Side-chain replacements in a minibinder for a Capnocytophaga HmuY family protein

The starting design was a 90-residue, largely helical minibinder, and the model could not place it with any confidence on its target, a HmuY family protein from Capnocytophaga. All structures and effects described here are computed predictions, untested by experiment.

Target sequence: MKLRFVTAALLAGMTLLTVGCNKEKNEPETPTDPYLGYKNLDVKAGNVKEIANLKANTDGEWVYYSLTKGVVEVTTATPTVSNWDVAFSRYHVKTNSGTSGKGQGGAVKTAETDLSKVATASVTASYTVDKPLNVSSFGGGKPGQSRISASPIFEIGHGEGFWSMVKEGILKQAAQKFAEKTVPNFKNLPDAQKETIVNGLIPTLEQNIKPSLVHDNGWLTMDYAQGAVAPTYKYNNWVYEIKTHDGKFAKIQLTDYKNQKNQTGYVTFKYALAKEDGKY

Starting binder: DDFFDDEDERDFRGNGKSIASDLRRAIQRIDEEDEEDDDDDEERRERLARRLAVALIAILRANGFNVSDPDAREEIFSFAQKIVRLLKAI

Predicted starting complex, target first:
Amino acid sequence: MKLRFVTAALLAGMTLLTVGCNKEKNEPETPTDPYLGYKNLDVKAGNVKEIANLKANTDGEWVYYSLTKGVVEVTTATPTVSNWDVAFSRYHVKTNSGTSGKGQGGAVKTAETDLSKVATASVTASYTVDKPLNVSSFGGGKPGQSRISASPIFEIGHGEGFWSMVKEGILKQAAQKFAEKTVPNFKNLPDAQKETIVNGLIPTLEQNIKPSLVHDNGWLTMDYAQGAVAPTYKYNNWVYEIKTHDGKFAKIQLTDYKNQKNQTGYVTFKYALAKEDGKY
Amino acid sequence: DDFFDDEDERDFRGNGKSIASDLRRAIQRIDEEDEEDDDDDEERRERLARRLAVALIAILRANGFNVSDPDAREEIFSFAQKIVRLLKAI
């Protein structure tokens, strides 16, 4: 009722179930802090912890997570927050390392898709630190200036459906440019001969282009079916190992990107910290 | 959306014959408009990538795809950057 008083344009709230009603009686439950159940944890080494539906869907914002204590900053964090181990913004993942923070973090992908099969920490492996990635949040101006710091190890790939729709145009143009630079007098050749040369280059060019776009090395693969309303997500279920901000070891598996309302940008993951002897 | 307005998308609208055909024409137009010496720089490559991403978004939208999803837009840009780097290496 008071909110209706404040706004002469209360006609926008004509679904009166949501307007000024007693919050305790007639309104749906709305969490005041979406991170309340994810804070002040006390996670011990050697125990598997599951975190479901962690809200990471606010563009340009990161959710920072301590593997022992849970969420440490709920909307934004600075590079100087030293007590976090992993962070999420949509499908992007940070470790506390490299360009993302001053911690001793890093990541590596294992060959396993079953968390229990990674029994001992890979203490001698080469962990990749966070780097600037060429992505755009569409709120940052020029595309090249909208870089983020994140782990390249977790980064998603595209699926075959999207590639199949666009590849012919891309590959034919690449082959045309390559032929123009490498075949003597190409522009003066008969059209049938030009087409034969261009088509002959396509398989080699595809071998060089496709693997950087179409892959399943990230934690999920995003694709479009023809005529789709929205992208689809395939969870690859890789088990990754990360280093914490203070140089300890963990295994982690990301298993979902949607909440119970089918909204994207909600991350579900399982993890365990290694014990002092290096065992999970 | 600061990155993709209606005026930019109009420049890359195709005649709707196919995604591949429309994309090839958009790339060719971008190449023709971007007269440069043999030495490329990073700023020029990012400008070309933005223009290719705009073209892809326009083409996909014209073919019934929902490209308003931020994840889709971000991946289209990443895809365009990789393609521009390949085409400039040729």
């Amino acid at each position: 009722m008071k909110l209706r008083f404040v706004t002469a344009a209360l006609l926008a709230g004509m679904t009166l179930l949501t307007v000024g009603c007693n919050k305790e009686k007639n309104e749906p439950e709305t969490p005041t802090d979406p991170y309340l159940g994810y804070k002040n944890l006390d996670v011990k080494a050697g125990n598997v912890k599951e975190i479901a539906n962690l809200k990471a869907n606010t563009d340009g914002e990161w959710v920072y997570y301590s593997l022992t204590k849970g969420v440490v900053e709920v909307t934004t964090a600075t590079p100087t927050v030293s007590n976090w181990d992993v962070a999420f913004s949509r499908y992007h993942v940070k470790t506390n390392s490299g360009t993302s923070g001053k911690g001793q973090g890093g990541a590596v992908k294992t060959a396993e898709t079953d968390l229990s099969k990674v029994a001992t920490a890979s203490v001698t492996a080469s962990y990749t630190v966070d780097k600037p990635l060429n992505v755009s949040s569409f709120g940052g101006g020029k595309p090249g200036q909208s870089r983020i710091s994140a782990s390249p190890i977790f980064e998603i790939g595209h699926g075959e459906g999207f590639w199949s729709m666009v590849k012919e145009g891309i590959l034919k143009q690449a082959a045309q440019k390559f032929a123009e630079k490498t075949v003597p007098n190409f522009k003066n050749l008969p059209d049938a001969q030009k087409e034969t040369i261009v088509n002959g280059l396509i398989p080699t060019l595809e071998q060089n282009i496709k693997p950087s776009l179409v892959h399943d090395n990230g934690w999920l693969t995003m694709d479009y079916a023809q005529g789709a309303v929205a992208p689809t997500y395939k969870y690859n279920n890789w088990v990754y190992e990360i280093k914490t901000h203070d140089g300890k070891f963990a295994k982690i598996q990301l298993t979902d990107y949607k909440n119970q309302k089918n909204q994207t940008g909600y991350v579900t993951f399982k993890y365990a910290l290694a014990k002092e002897d290096g065992k999970y | 959306d600061d990155f993709f307005d209606d005026e930019d998308e109009r420049d890359f609208r195709g005649n709707g014959k196919s995604i591949a055909s429309d994309l090839r024409r958009a790339i060719q137009r971008i190449d023709e408009e971007d007269e440069e010496d043999d030495d490329d720089d990073e700023e020029r490559r990012e400008r070309l990538a933005r223009r290719l991403a705009v073209a892809l978004i326009a083409i996909l939208r014209a073919n019934g795809f929902n490209v308003s999803d931020p994840d889709a837009r971000e991946e289209i840009f990443s895809f365009a950057q990789k393609i521009v780097r390949l085409l400039k290496a040729i």

Each mutant was compared with the parent sequence, meaning the best design up to that point. Replacements always refer to the binder.

The first mutant, F79I+R85K, left predicted affinity about the same and was set aside. These helix 4 replacements kept a hydrophobic side chain and a positive charge, respectively. Neither design had a reliable pose, so contacts offered no explanation.

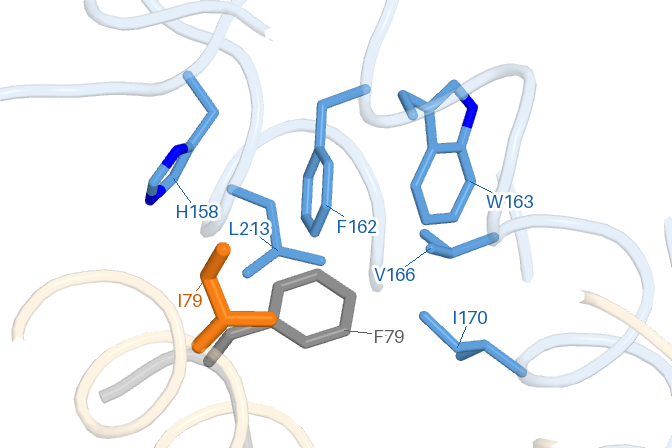
F79I beside target H158, F162, W163 and L213, with the old side chain gray, the new one orange and target residues blue. Throughout, dashed lines are the polar contacts of just the one model drawn; the text goes by what most predictions agree on, which may be fewer bonds.

I27V+E43D also made little predicted difference and was dropped. It shortened side chains in helices 2 and 3 without changing their character, and the binder's position remained uncertain.

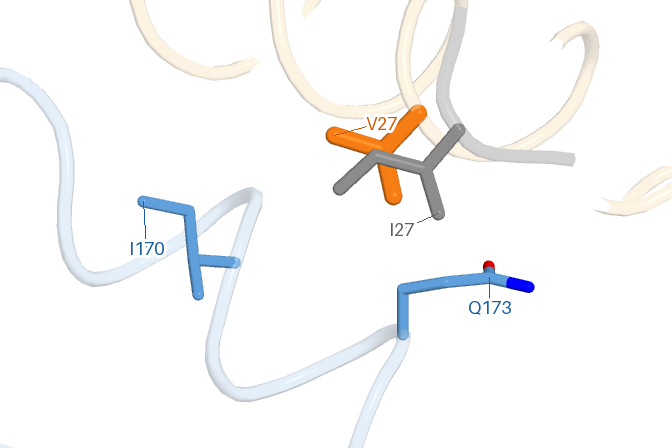
I27V with target I170 and Q173.

R24Q+E46F+L87Y was predicted to bind more tightly and became the parent sequence. A defined pose emerged. Binder Q24 lay against target G169, K172 and Q173, and binder F46 against target S146. Binder Y87 packed on target Q173 and A174 and hydrogen-bonded to the backbone of I170 and A174, which leucine's side chain cannot do. Removing arginine near the target's K172 may also have eased repulsion, but the contributions could not be separated.

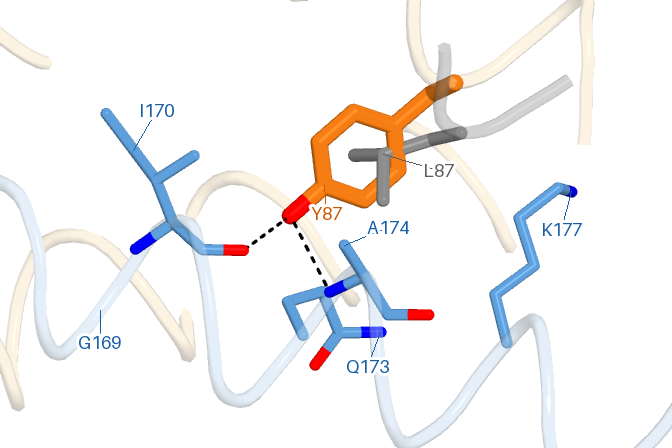
L87Y with target I170, Q173 and A174.

With I19F+D71N+K82R, predicted affinity fell sharply. The binder no longer had a dependable pose. Its D71 had formed a salt bridge with target R90 and hydrogen bonds with Y233 and Y257, and asparagine lacks the charge for that bridge. Bulkier side chains might also have disturbed binder I19's packing on target M165, or binder K82's on target L213.

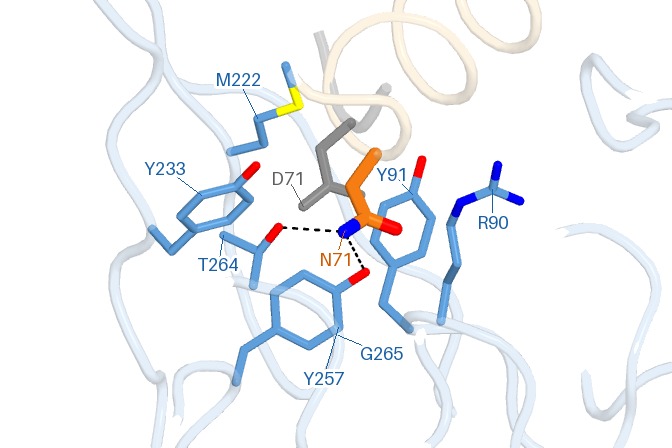
D71N with target R90, Y233 and Y257.

V67L+D71E came out far behind in the prediction. Again the placement became uncertain. The binder's loop residue V67 had only grazed target Y224, whereas D71 was closely engaged. Glutamate kept the charge but added length, so that polar site may need aspartate's shorter reach.

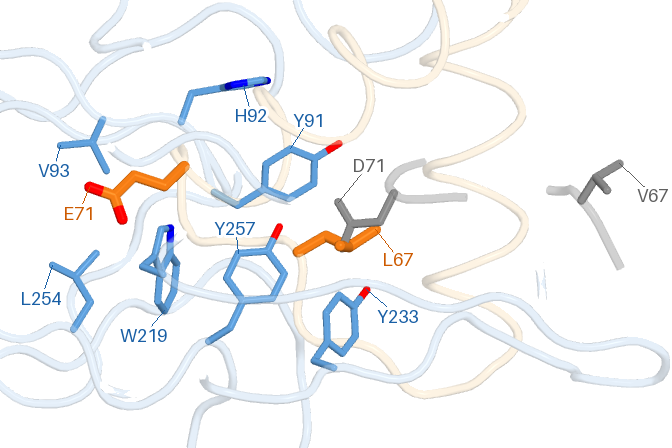
D71E and V67L, laid onto the earlier design's pose, with target Y91, Y233 and Y257.

R73K+I76G brought a large predicted loss. The pose dissolved, although binder R73 had no lasting target contact and I76 only brushed target F162. Contacts explained little here, but glycine could have destabilized helix 4.

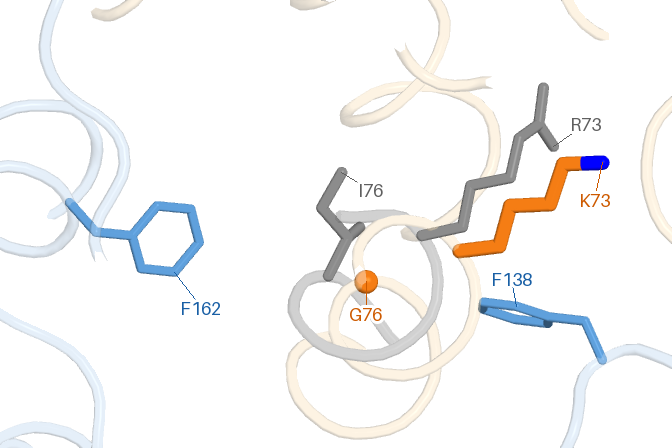
R73K and I76G with target F138 and F162.

F46W+R50I+E74L was expected to hurt badly. No convincing pose survived. Binder F46 had rested on target S146, while R50 had no steady partner. Binder E74 had paired with target R90 and hydrogen-bonded to Y91 and H92. Leucine can do neither, though the helix 3 replacements could equally have been responsible.

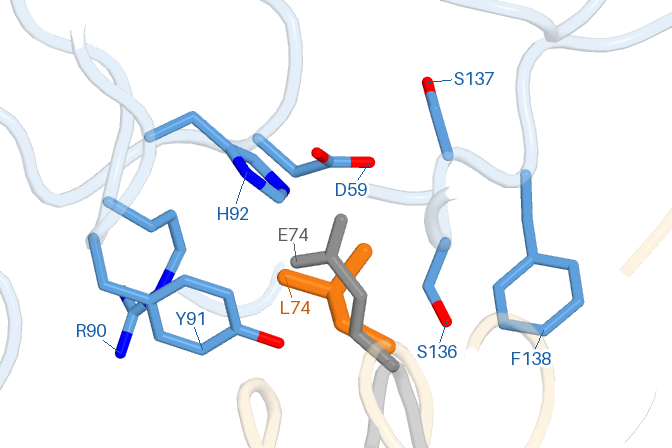
E74L with target R90, Y91 and H92.

P70Y+F77Y gave a large predicted gain and was carried forward. Binder P70, at the start of helix 4, had scarcely reached target R90, whereas tyrosine packed on target F138. Binder position 77 moved its contact from target V135 to S136. Nearby, binder N66 gained a backbone-to-backbone hydrogen bond with target V229, and binder D69 took over from D71 in bonding to target Y233. Added aromatic packing and a better-seated loop plausibly both helped.

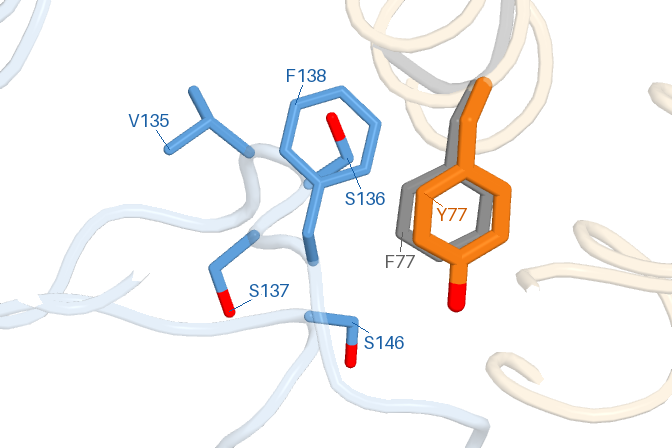
F77Y with target V135, S136 and F138.

F65M+F79H was predicted to bind far more weakly. The model lost confidence in the pose. Binder F65 had packed on target M165, Y224 and V229, and binder F79 had filled a largely hydrophobic pocket of target H158, F162, W163, V166, I170 and L213. Polar histidine probably suited that pocket poorly, and methionine removed a ring from the loop.

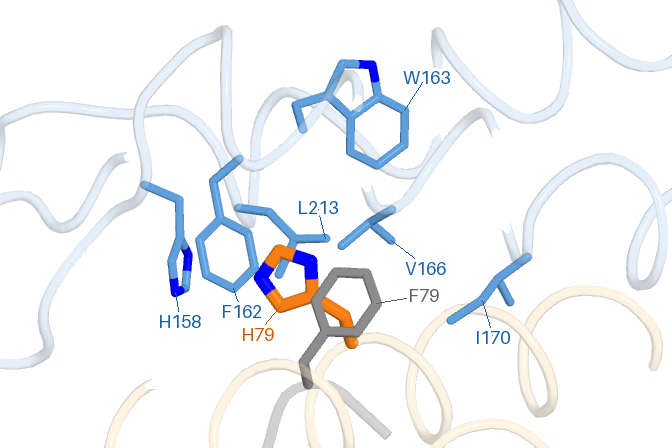
F79H with target F162, W163, V166 and L213.

Predicted affinity dropped steeply for L60F+A72V. Binder position 60 traded target M165 for F162, V166 and Y224. Binder V72 kept alanine's contact with target P231 and added Y224, but lost the backbone hydrogen bond to Y233. Binder D69's bond to that tyrosine passed back to D71. The extra bulk may have pushed the adjoining loop out of place.

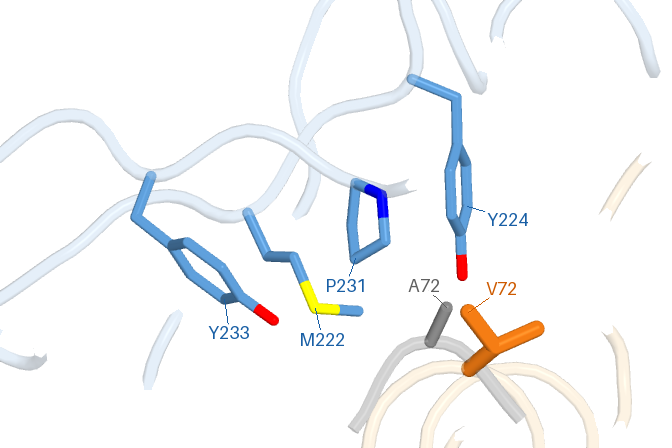
A72V with target Y224, P231 and Y233.

L23S+I27T+F79I fell well behind in the prediction. Binder L23 and I27, in helix 2, had covered target V166, I170 and Q173, and their small polar successors made no steady contact. Binder I79 retained target F162, V166 and L213 but lost H158, W163 and I170, and the pose shifted. Reduced hydrophobic packing was the likely cause. F79I had seemed harmless earlier, but there had then been no defined interface to lose.

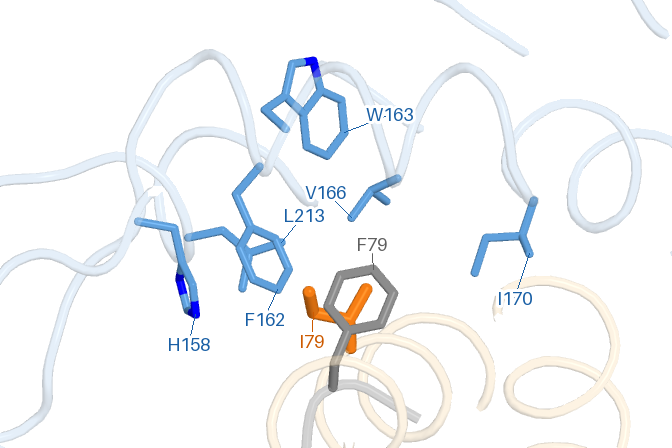
F79I with target H158, F162, W163 and I170.

S78E+L86F came out ahead in the prediction and became the parent sequence. Binder S78 had hydrogen-bonded to the backbone of target S136. The longer glutamate bonded to target Y91 and H92 instead, despite the like charge of E155 nearby. Binder F86 kept leucine's contact with target I209 and extended to A174 and L205, apparently filling that hydrophobic patch better. Either replacement could have supplied the gain.

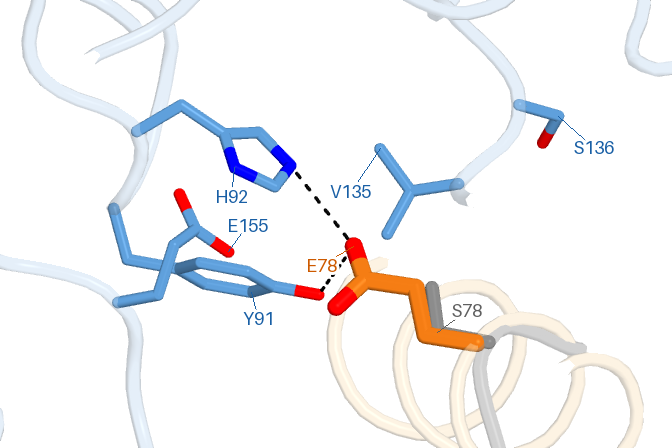
S78E with target Y91, H92 and E155.

For F65N+D71E+E75D, the predicted loss was large. Binder N65 gave up target M165, though it hydrogen-bonded to the backbone of A225 and A228. Binder E71 kept the salt bridge to target R90 but lost Y91 and T264. Binder E75 had packed on target I156, H158 and M222 and hydrogen-bonded to H158, while the shorter aspartate reached only M222. Preserving charge seemed insufficient.

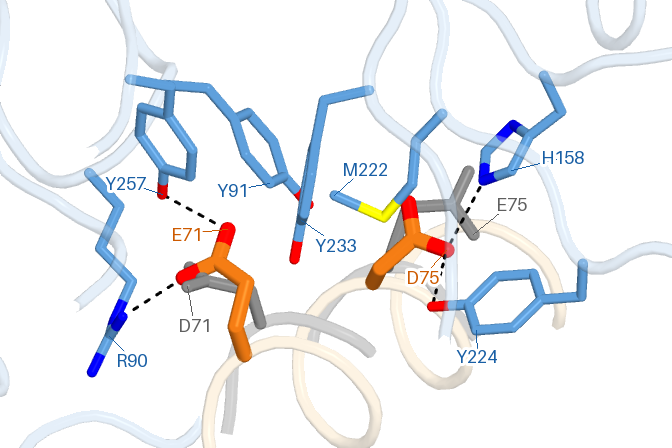
E75D and D71E with target R90, Y91, H158 and M222.

F79Y+Y87D was expected to hurt greatly. Binder Y79 kept most pocket contacts except target I170, but brought a hydroxyl into hydrophobic surroundings. Binder D87 lost tyrosine's packing and its hydrogen bonding to the target backbone, and merely skimmed target K181. Both replacements plausibly contributed.

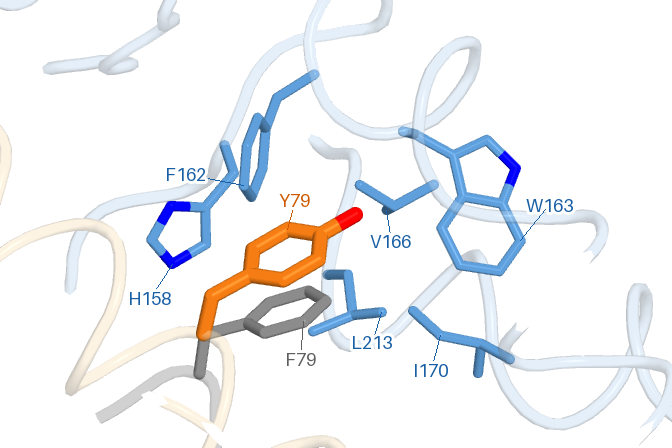
F79Y with target F162, W163 and I170.

E74A+I90M left predicted binding essentially unchanged and was not kept. Binder M90 packed on target A174 and F178, as isoleucine had. Binder E74 by now made only glancing contacts around target Y91, which may explain why alanine was tolerated.

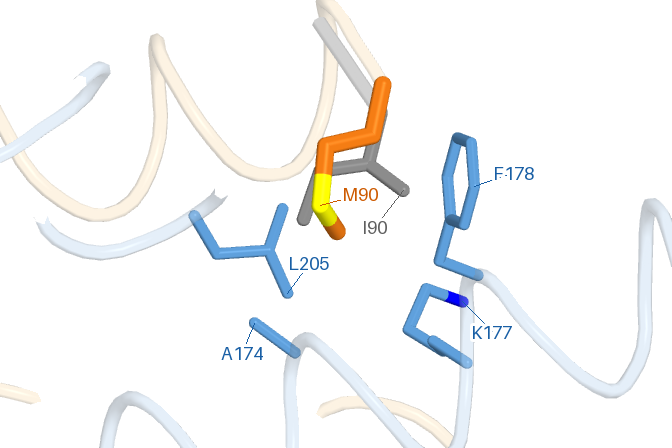
I90M with target A174 and F178.

With E42H+E75V, predicted affinity fell a long way. The pose was no longer credible. Binder E42 had formed a salt bridge with target R147, and binder E75 a hydrogen bond with target H158. Removing both carboxylates probably undid these links.

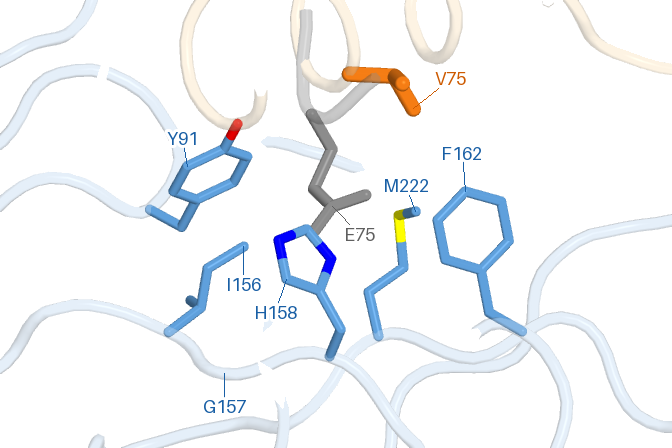
E75V, laid onto the earlier design's pose, with target I156, H158 and M222.

The best design overall carried R24Q+E46F+P70Y+F77Y+S78E+L86F+L87Y. It came out far ahead of the start in the prediction, with a confidently modelled interface.

Final binder: DDFFDDEDERDFRGNGKSIASDLQRAIQRIDEEDEEDDDDDEERRFRLARRLAVALIAILRANGFNVSDYDAREEIYEFAQKIVRFYKAI

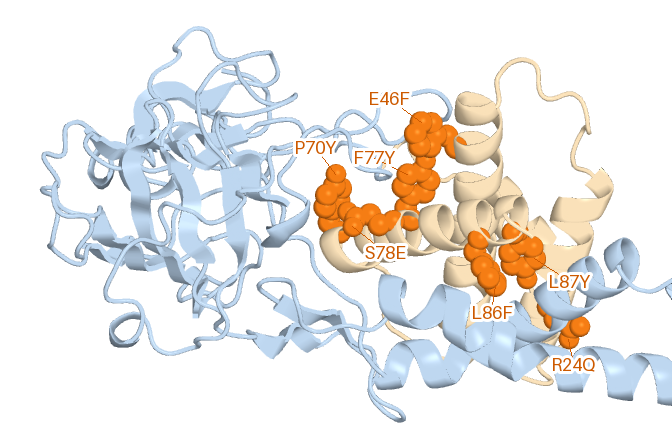
The final complex, with the target pale blue, the binder pale orange and side chains that differ from the start as orange spheres.

Because replacements came in groups, preferences at single positions remain inferences. The predictions favor a binder whose helix 4 carries most of the interface. They favor F79 in the pocket around target F162 and W163, flanked by hydrophobic L23 and I27 from helix 2, with F65 on target M165 and Y224. Aromatic side chains also suit binder positions 70 and 77 along the target's S136 to F138 loop, 86 near target L205 and I209, and 87, where tyrosine reaches the target backbone.

At the polar sites, the predictions favor acids of the appropriate length: binder D71 for target R90 and Y257, E75 for H158, E78 for Y91 and H92, and E42 for R147. Binder positions 74 and 90 appear more tolerant. The models argue against polar groups in the hydrophobic core of the interface, extra bulk at binder positions 60 and 72, glycine within helix 4, and exchanging aspartate and glutamate at 71 and 75.